Mutations in a nanobody against a rhodanese domain-containing protein

The target was a rhodanese domain-containing protein from Candidatus Kaiserbacteria bacterium.

Target sequence: MFGFSLSPKEVSVKEAFEKIGADGHILLDVRTPGEVREVCVAGSKNISLELLENALEDLRGYTSIHVLCRSGSRSAYATQILHSNGITQAKNVAGGMIAWQQESLPTTRG

Starting nanobody, numbered sequentially along the chain: QVQLQESGGGLVQAGGSLRLSCAVSGSTFSSLAMGWYRQAPGKQREFVASISSDGSTYYRDSVKGRFTISRDNAKNTVYLQMNSLKPEDTAVYYCNAKRFYGRDGDYVIKYWGQGTQVTVSS

Structure prediction before any mutation:
């Protein structure tokens, strides 16, 4: 398959890392708590995909949202849910934790 | 067919505690996301607390620190421990179950219990 470029609705793991801690920004990890306990990103907030609909009103308050999962698949789907509910500032972190680790970005245990 | 039965509601003085239970039958309980919602007279049903199939939890801000949702997969039961109750917590409390399926979990079927009345007097 020919090379894959990021859509306007995605950010790279490097972009996601640089944004951690910015005012009005959240790095949202939609993985399971077991996955987060094994490895996660410091400064991220875990809300599993099954509970995302219960967090919509809280998430509207962020001006910037980057959505992270293991490979980018669940988080792409979570991003679609957010967009469908009017939270259009949400962007998927392409390649998820796999890409994060491939780029040697910092990790911790949750 | 998933069926939900709430219990544990009643009348309690402000500052008191109640524990709601919701027994689930007719499906694999461990795969369901469970939640509690409430509806006061003349108001819309509102989210209270939820627990995913893998045990992560989410709470409405006004109940954080006072309410705890938990699940016992061996007993097919979800619980809501309600402490430091206030008159504004008065409502019918409904148990909710969600089954996700489809390729990316993009379909959800929701099931609701009949509700149990909680009344908090001042």
């Amino acid at each position: 398959m020919f090379g894959f470029s990021l859509s306007p609705k995605e950010v790279s793991v490097k972009e996601a890392f640089e944004k951690i801690g910015a005012d009005g920004h959240i790095l949202l990890d939609v993985r399971t708590p077991g996955e987060v306990r094994e490895v996660c990103v410091a400064g991220s907030k875990n809300i599993s995909l099954e509970l995302l609909e219960n967090a919509l009103e809280d998430l509207r308050g962020y001006t910037s949202i980057h959505v992270l999962c293991r490979s980018g698949s669940r988080s792409a789907y979570a991003t679609q849910i957010l967009h469908s509910n009017g939270i259009t500032q949400a962007k998927n972190v392409a390649g998820g934790m796999i890409a994060w680790q491939q780029e040697s970005l910092p990790t911790t245990r949750g | 067919q998933v069926q939900l039965q709430e219990s544990g509601g009643g009348l309690v003085q402000a500052g008191g505690s109640l524990r709601l239970s919701c027994a689930v039958s007719g499906s694999t309980f461990s795969s369901l996301a469970m939640g509690w919602y409430r509806q006061a007279p003349g108001k819309q049903r509102e989210f209270v607390a939820s627990i995913s199939s893998d045990g992560s939890t989410y709470y409405r801000d006004s109940v954080k620190g006072r309410f705890t949702i938990s699940r016992d997969n061996a007993k097919n039961t979800v619980y809501l421990q309600m402490n430091s109750l206030k008159p504004e917590d008065t409502a019918v409390y409904y148990c909710n179950a969600k089954r996700f399926y489809g390729r990316d979990g993009d379909y959800v079927i929701k099931y609701w219990g009949q509700g149990t009345q909680v009344t908090v007097s001042s």

All structures and outcomes described here are model predictions, and none comes from an experiment.

Round 1. S31→G, in the binder's CDR1, was predicted to be neutral relative to the starting design. Neither serine nor glycine made steady contact with the target, so the lost hydroxyl apparently had no role at the interface. The starting design was kept.

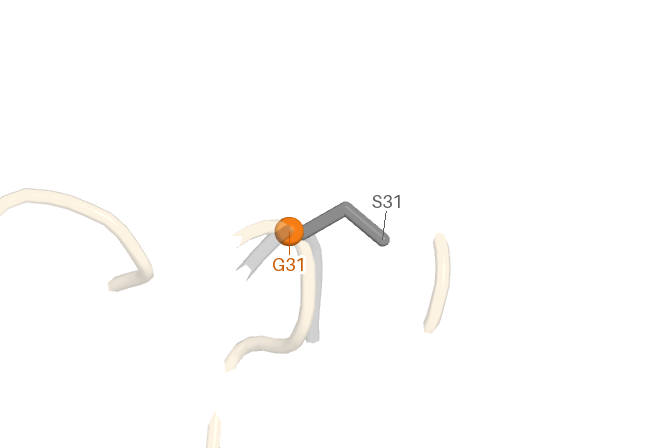
S31→G, with no target residue near enough to draw; close-ups show the old side chain in gray, the new one in orange and target residues in blue. Each close-up shows one of several predicted models, with close polar atoms joined by dashes; some don't hold up in repeat predictions, and the text doesn't count them.

Round 2. S53→T, in CDR2, was predicted to be strongly deleterious. The serine had hydrogen-bonded to the target's helical residue E50, with its backbone also taking part, whereas the mutant could not be placed reliably on the target. Threonine retains the hydroxyl, so its extra methyl group may have crowded the site or disturbed the loop geometry. S53 stayed.

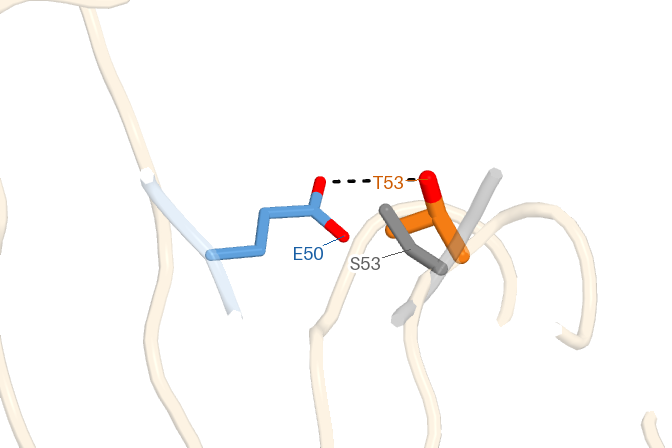
S53→T beside target E50.

Round 3. D106→T, in CDR3, was predicted to be beneficial and became the best design so far. Both residues lay against target Y77 and made a backbone hydrogen bond to it, so the contacts did not explain the gain. Possibly an uncharged side chain suited the aromatic ring better than a carboxylate, which is costly to shield from water.

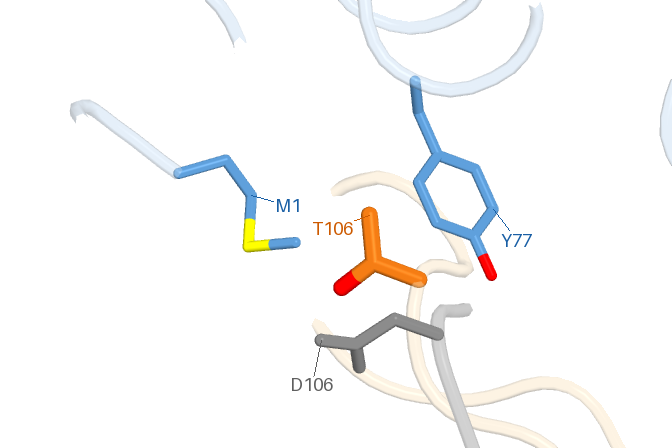
D106→T with target M1 and Y77.

Round 4. The CDR2 pair S52→V/D54→V was predicted to be highly deleterious. Binder S52 had rested against target E50 and L51, and binder D54 against target T32 and P33. With the valines, no dependable binding arrangement emerged. Branched, nonpolar side chains may have fitted this tight turn poorly, but the two effects could not be separated. Both were discarded.

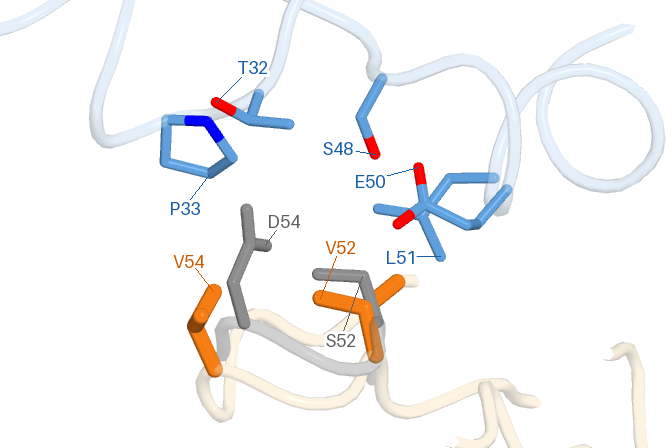
S52→V/D54→V near target T32, P33, S48, E50 and L51.

Round 5. For T57→D in CDR2, the prediction was neutral. Threonine and aspartate each only grazed target L51, suggesting that this side chain lay far enough from the interface to tolerate a charge. The round 3 design remained the best.

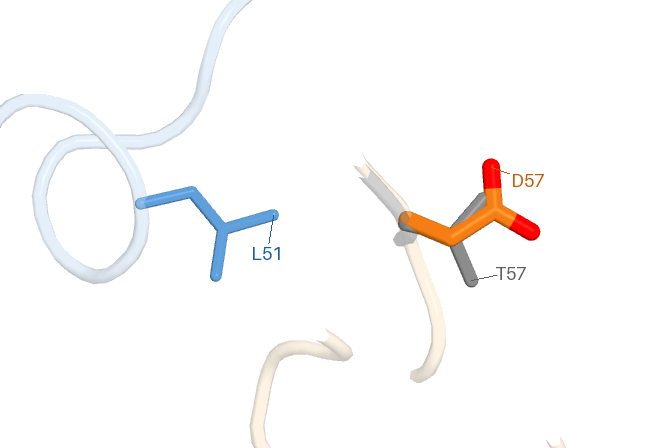
T57→D near target L51.

Round 6. F100→Q, in CDR3, was predicted to be deleterious. The phenylalanine had lain against target E50. Glutamine hydrogen-bonded to target E50, R74 and the backbone of V30, and pressed against T32, L49 and E50, but the binder shifted. In the new pose, binder A33 reached target L51, binder K98 met target E50, and binder D104 formed a salt bridge with target R70.

Meanwhile, binder S52 lost its hold on target E50 and L51, and binder S53 lost its backbone hydrogen bond to E50. The new interactions apparently did not make up for the loosening of CDR2, and F100 was retained.

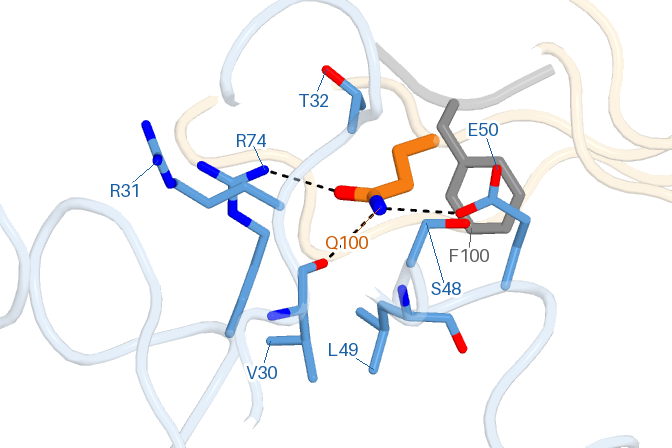
F100→Q among target V30, T32, L49, E50 and R74, with the old binder laid onto the new pose.

Round 7. A33→G/K98→R/D104→G/Y107→R, spanning CDR1 and CDR3, was predicted to be deleterious as a set. Without its methyl group, binder position 33 kept only a faint contact with target E50, and binder D54 lost contact with target T32. R98 preserved the lysine's salt bridge to target E53 and added a hydrogen bond to target N54, but no longer lay snugly against E53.

Binder position 104 exchanged a marginal contact with target S73 for marginal ones with L49 and R74, while position 107 stayed clear of the target. Looser packing around E50 was a plausible cause, although no mutation was isolated. The set was not adopted.

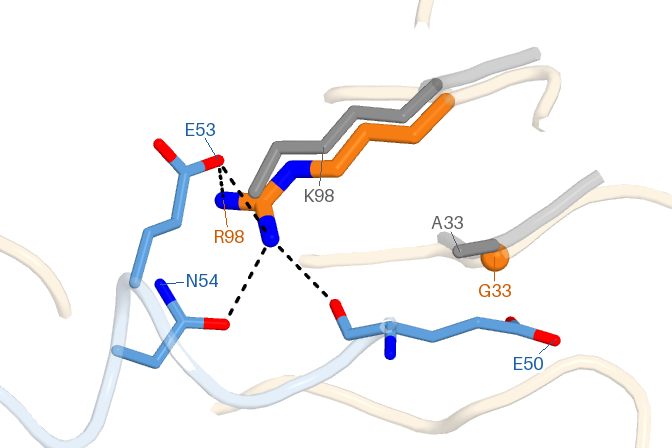
The K98→R and A33→G mutations with target E50, E53 and N54.

Round 8. K98→R/D104→G/Y107→R/I109→S, all in CDR3, was predicted to be beneficial, replacing the round 3 design as the best design so far. R98 kept both the close packing and the salt bridge with target E53 while adding the hydrogen bond to target N54. Arginine's broad guanidinium group can bridge neighboring side chains in this way. G104, R107 and S109 made no steady target contact.

R98 offered the most visible explanation, but could not be credited alone. The contrast with round 7 suggested that keeping A33, introducing S109, or both had made the difference.

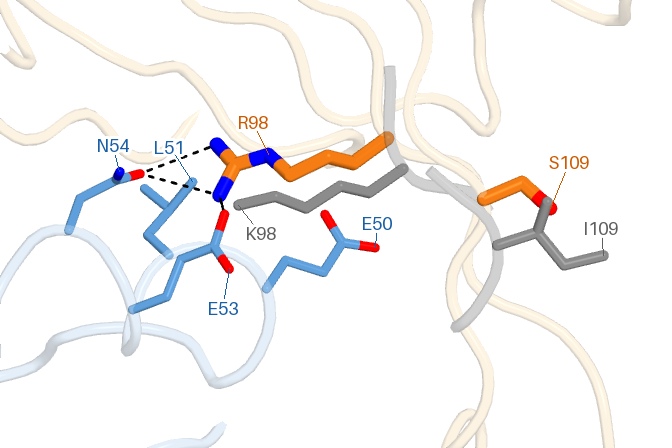
The K98→R and I109→S mutations with target E50, L51, E53 and N54.

Round 9. A deleterious effect was predicted for A33→V/S50→T/Y58→L/T106→R, which altered all three CDRs. Binder V33 still met target E50. Binder T50 lay against target L51 and N54 but lacked the serine's hydrogen bond to N54. Binder L58 kept contact with target N54 and A55, yet lost the tyrosine's reach to I47 and its hydrogen bond to D58. Binder R106 remained against target Y77, with a backbone hydrogen bond that T106 had not shown in the round 8 design.

Elsewhere, binder R98 gained a hydrogen bond to the backbone of target E50, but binder S52 lost contact with E50, S53 lost its backbone bond to it, and D54 left target T32. Trading CDR2 hydrogen bonds for nonpolar contacts probably contributed, and none of these mutations was carried forward.

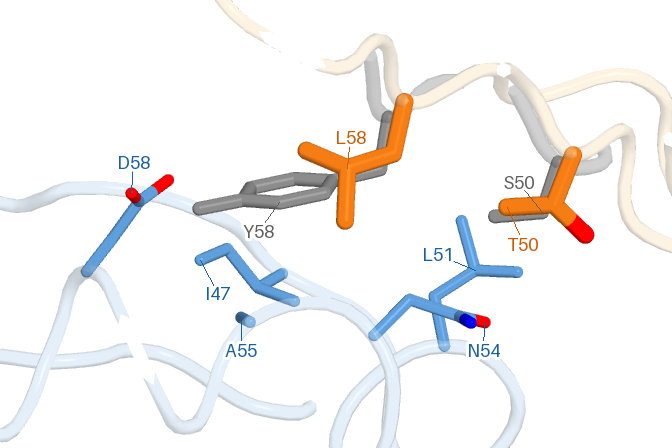
The Y58→L and S50→T mutations with target I47, L51, N54, A55 and D58.

Round 10. S56→G/G104→N, in CDR2 and CDR3 respectively, was predicted to be beneficial and gave a new best design so far. Binder S56 had rested on target P33 and hydrogen-bonded to target S48, whereas glycine only brushed P33, S48 and L51. Binder N104 made slight contact with target S73. These contacts did not account for the improvement. Glycine may have relaxed the CDR2 turn, but it was not tested alone.

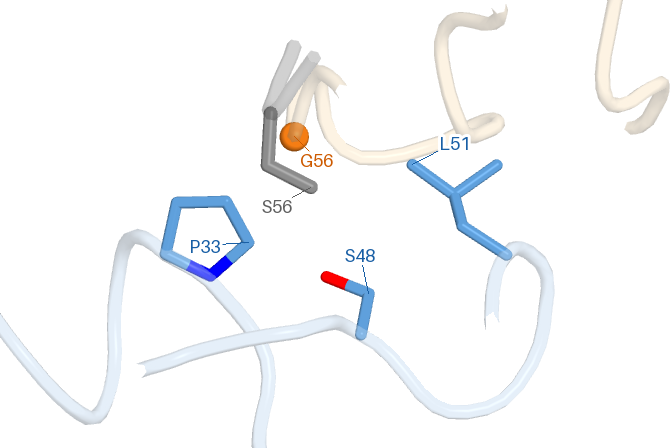
S56→G near target P33, S48 and L51.

Round 11. F100→E, in CDR3, was predicted to be severely deleterious. Like the phenylalanine, the glutamate lay against target E50, but it brought a negative charge next to that residue's own. Binder R98 also lost its hydrogen bond to target N54. Repulsion was a likely cause, though the setback with uncharged glutamine in round 6 suggested that losing the ring mattered too. F100 stayed.

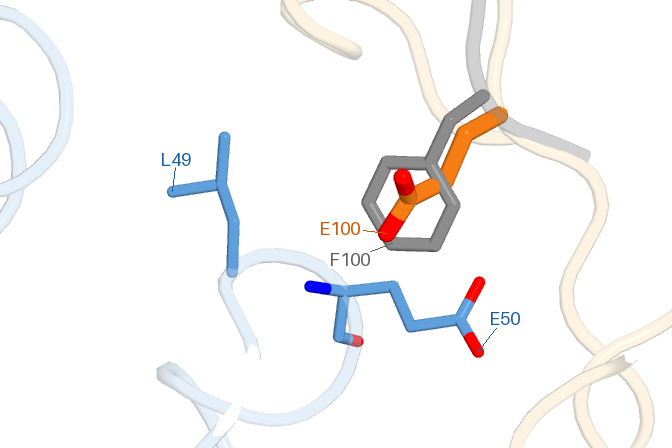
F100→E beside target L49 and E50.

Round 12. I51→L, in the binder's CDR2, came out neutral in the prediction. Either side chain made only glancing contact with the target's L51, so exchanging these similar hydrophobic residues probably changed little. The round 10 design was kept.

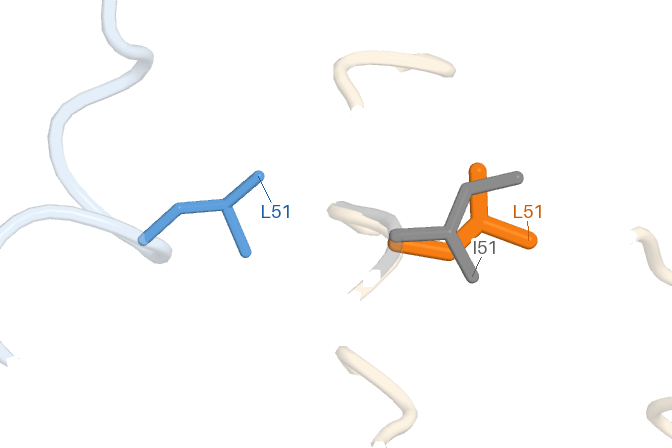
Binder I51→L near the target's L51.

Round 13. The prediction for S52→N/T57→M, both in CDR2, was strongly deleterious. Binder S52 had fitted against target E50 and L51, while T57 had scarcely reached L51, and the mutant yielded no trustworthy complex. Position 57 had tolerated aspartate, and round 4 had also enlarged position 52, so limited room at 52 was the likelier explanation. Neither round isolated that position. The pair was dropped.

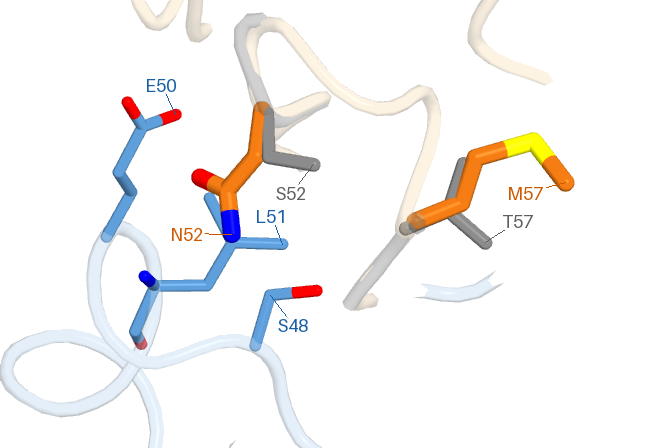
S52→N/T57→M with target S48, E50 and L51, the variant laid onto the earlier design's pose.

Round 14. Y58→S/N104→W, in CDR2 and CDR3, was predicted to be very deleterious. Binder Y58 had covered target I47, L51, N54 and A55 and hydrogen-bonded to target D58, while binder N104 had only skimmed target S73. The mutant's placement was too uncertain to assign contacts. Serine could hardly replace such a broad aromatic surface, although the bulky tryptophan may also have interfered. Neither was kept.

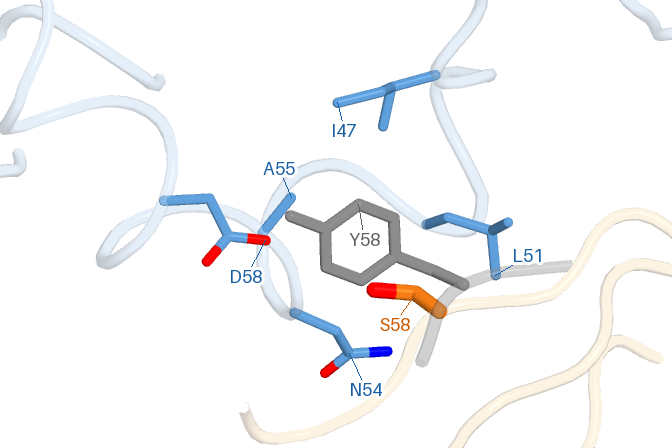
Y58→S with target I47, L51, N54, A55 and D58.

Round 15. D54→G, in CDR2, was predicted to be neutral. The aspartate had rested against target T32 and P33. Glycine retained only a light touch on P33, and binder Y58 lost contact with target L51. The aspartate therefore seemed dispensable, suggesting that its removal alone had not caused the round 4 result. The best design so far was unchanged.

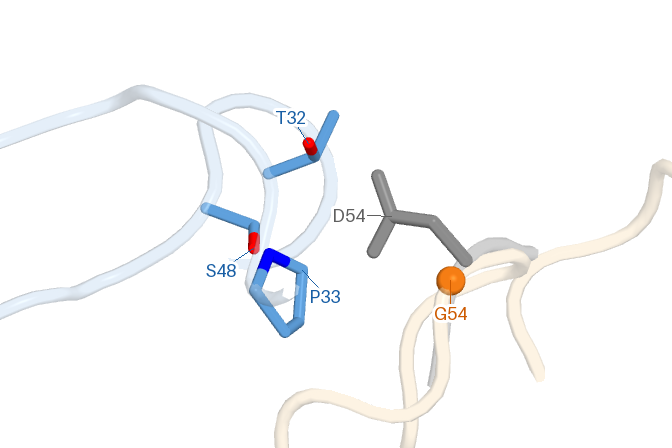
D54→G near target T32, P33 and S48.

Round 16. Together, A33→G/F100→W, in CDR1 and CDR3, were predicted to be strongly deleterious. Tryptophan still lay against target E50, but binder G33 hardly reached it. Binder D54 came close to the like charge of E50, and binder R98 lost its packing against target E53. The larger ring, the missing methyl group or both may have unsettled the fit. A33 and F100 were retained.

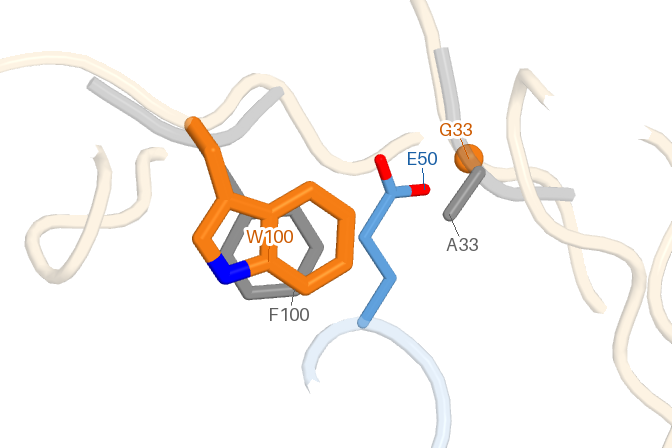
A33→G/F100→W around target E50.

Round 17. N104→A, in CDR3, was predicted to be neutral and was not adopted. The asparagine's faint contact with target S73 disappeared without evident cost. This hinted that the round 10 gain owed more to G56 than to the N104 side chain.

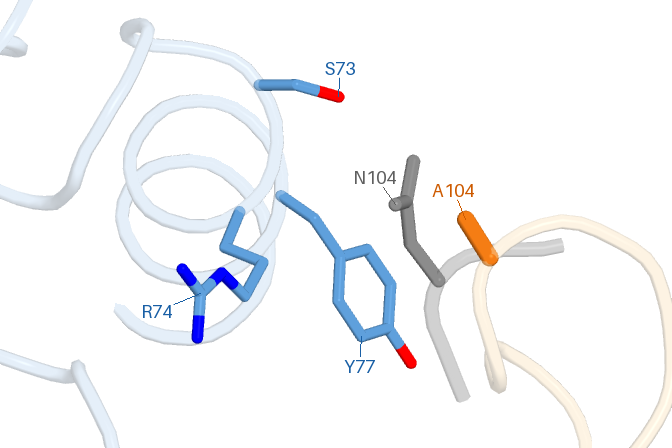
N104→A near target S73, R74 and Y77.

The best design overall came from round 10 and carried S56→G/K98→R/D104→N/D106→T/Y107→R/I109→S. It was predicted to be a large improvement on the start, with a confidently modelled interface.

Final sequence: QVQLQESGGGLVQAGGSLRLSCAVSGSTFSSLAMGWYRQAPGKQREFVASISSDGGTYYRDSVKGRFTISRDNAKNTVYLQMNSLKPEDTAVYYCNARRFYGRNGTRVSKYWGQGTQVTVSS

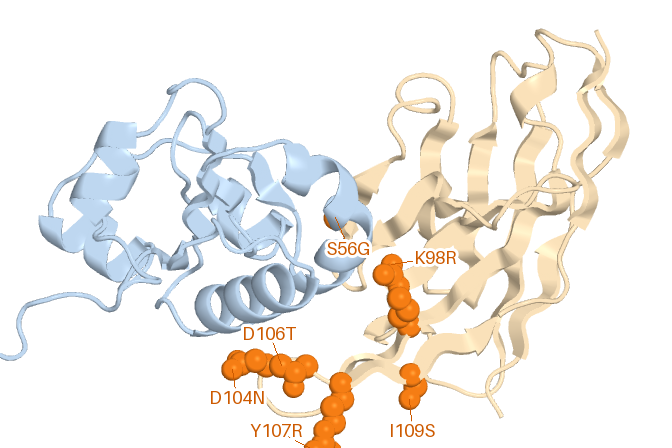
The final complex, with the target in pale blue, the binder in pale orange and side chains differing from the start as orange spheres.

The predictions favored a close fit around the target's helical residues E50, L51, E53 and N54. At E50, they favored small residues at binder A33 and S52, a hydrogen-bonding serine at 53 and phenylalanine at 100. Target E53 paired with positive charges at binder R98 and K110. Target N54 was held by hydrogen bonds from binder Y37, S50 and R98, with F47 alongside. Binder Y58 supplied a broad ring across target I47, L51, N54 and A55 and a hydroxyl for D58. At the edges, the favored design had uncharged T106 against target Y77 and glycine at binder position 56.

The predictions disfavored threonine at binder position 53 and glutamine or, especially, glutamate at 100. They also disfavored combinations that enlarged S52, changed A33 or removed the Y58 ring. Binder positions 31, 51, 54, 57 and 104 each tolerated the conservative or small replacement tried alone. Like charges remained between binder D61 and target D58, and between binder K64 and target K45; relieving them was not tested.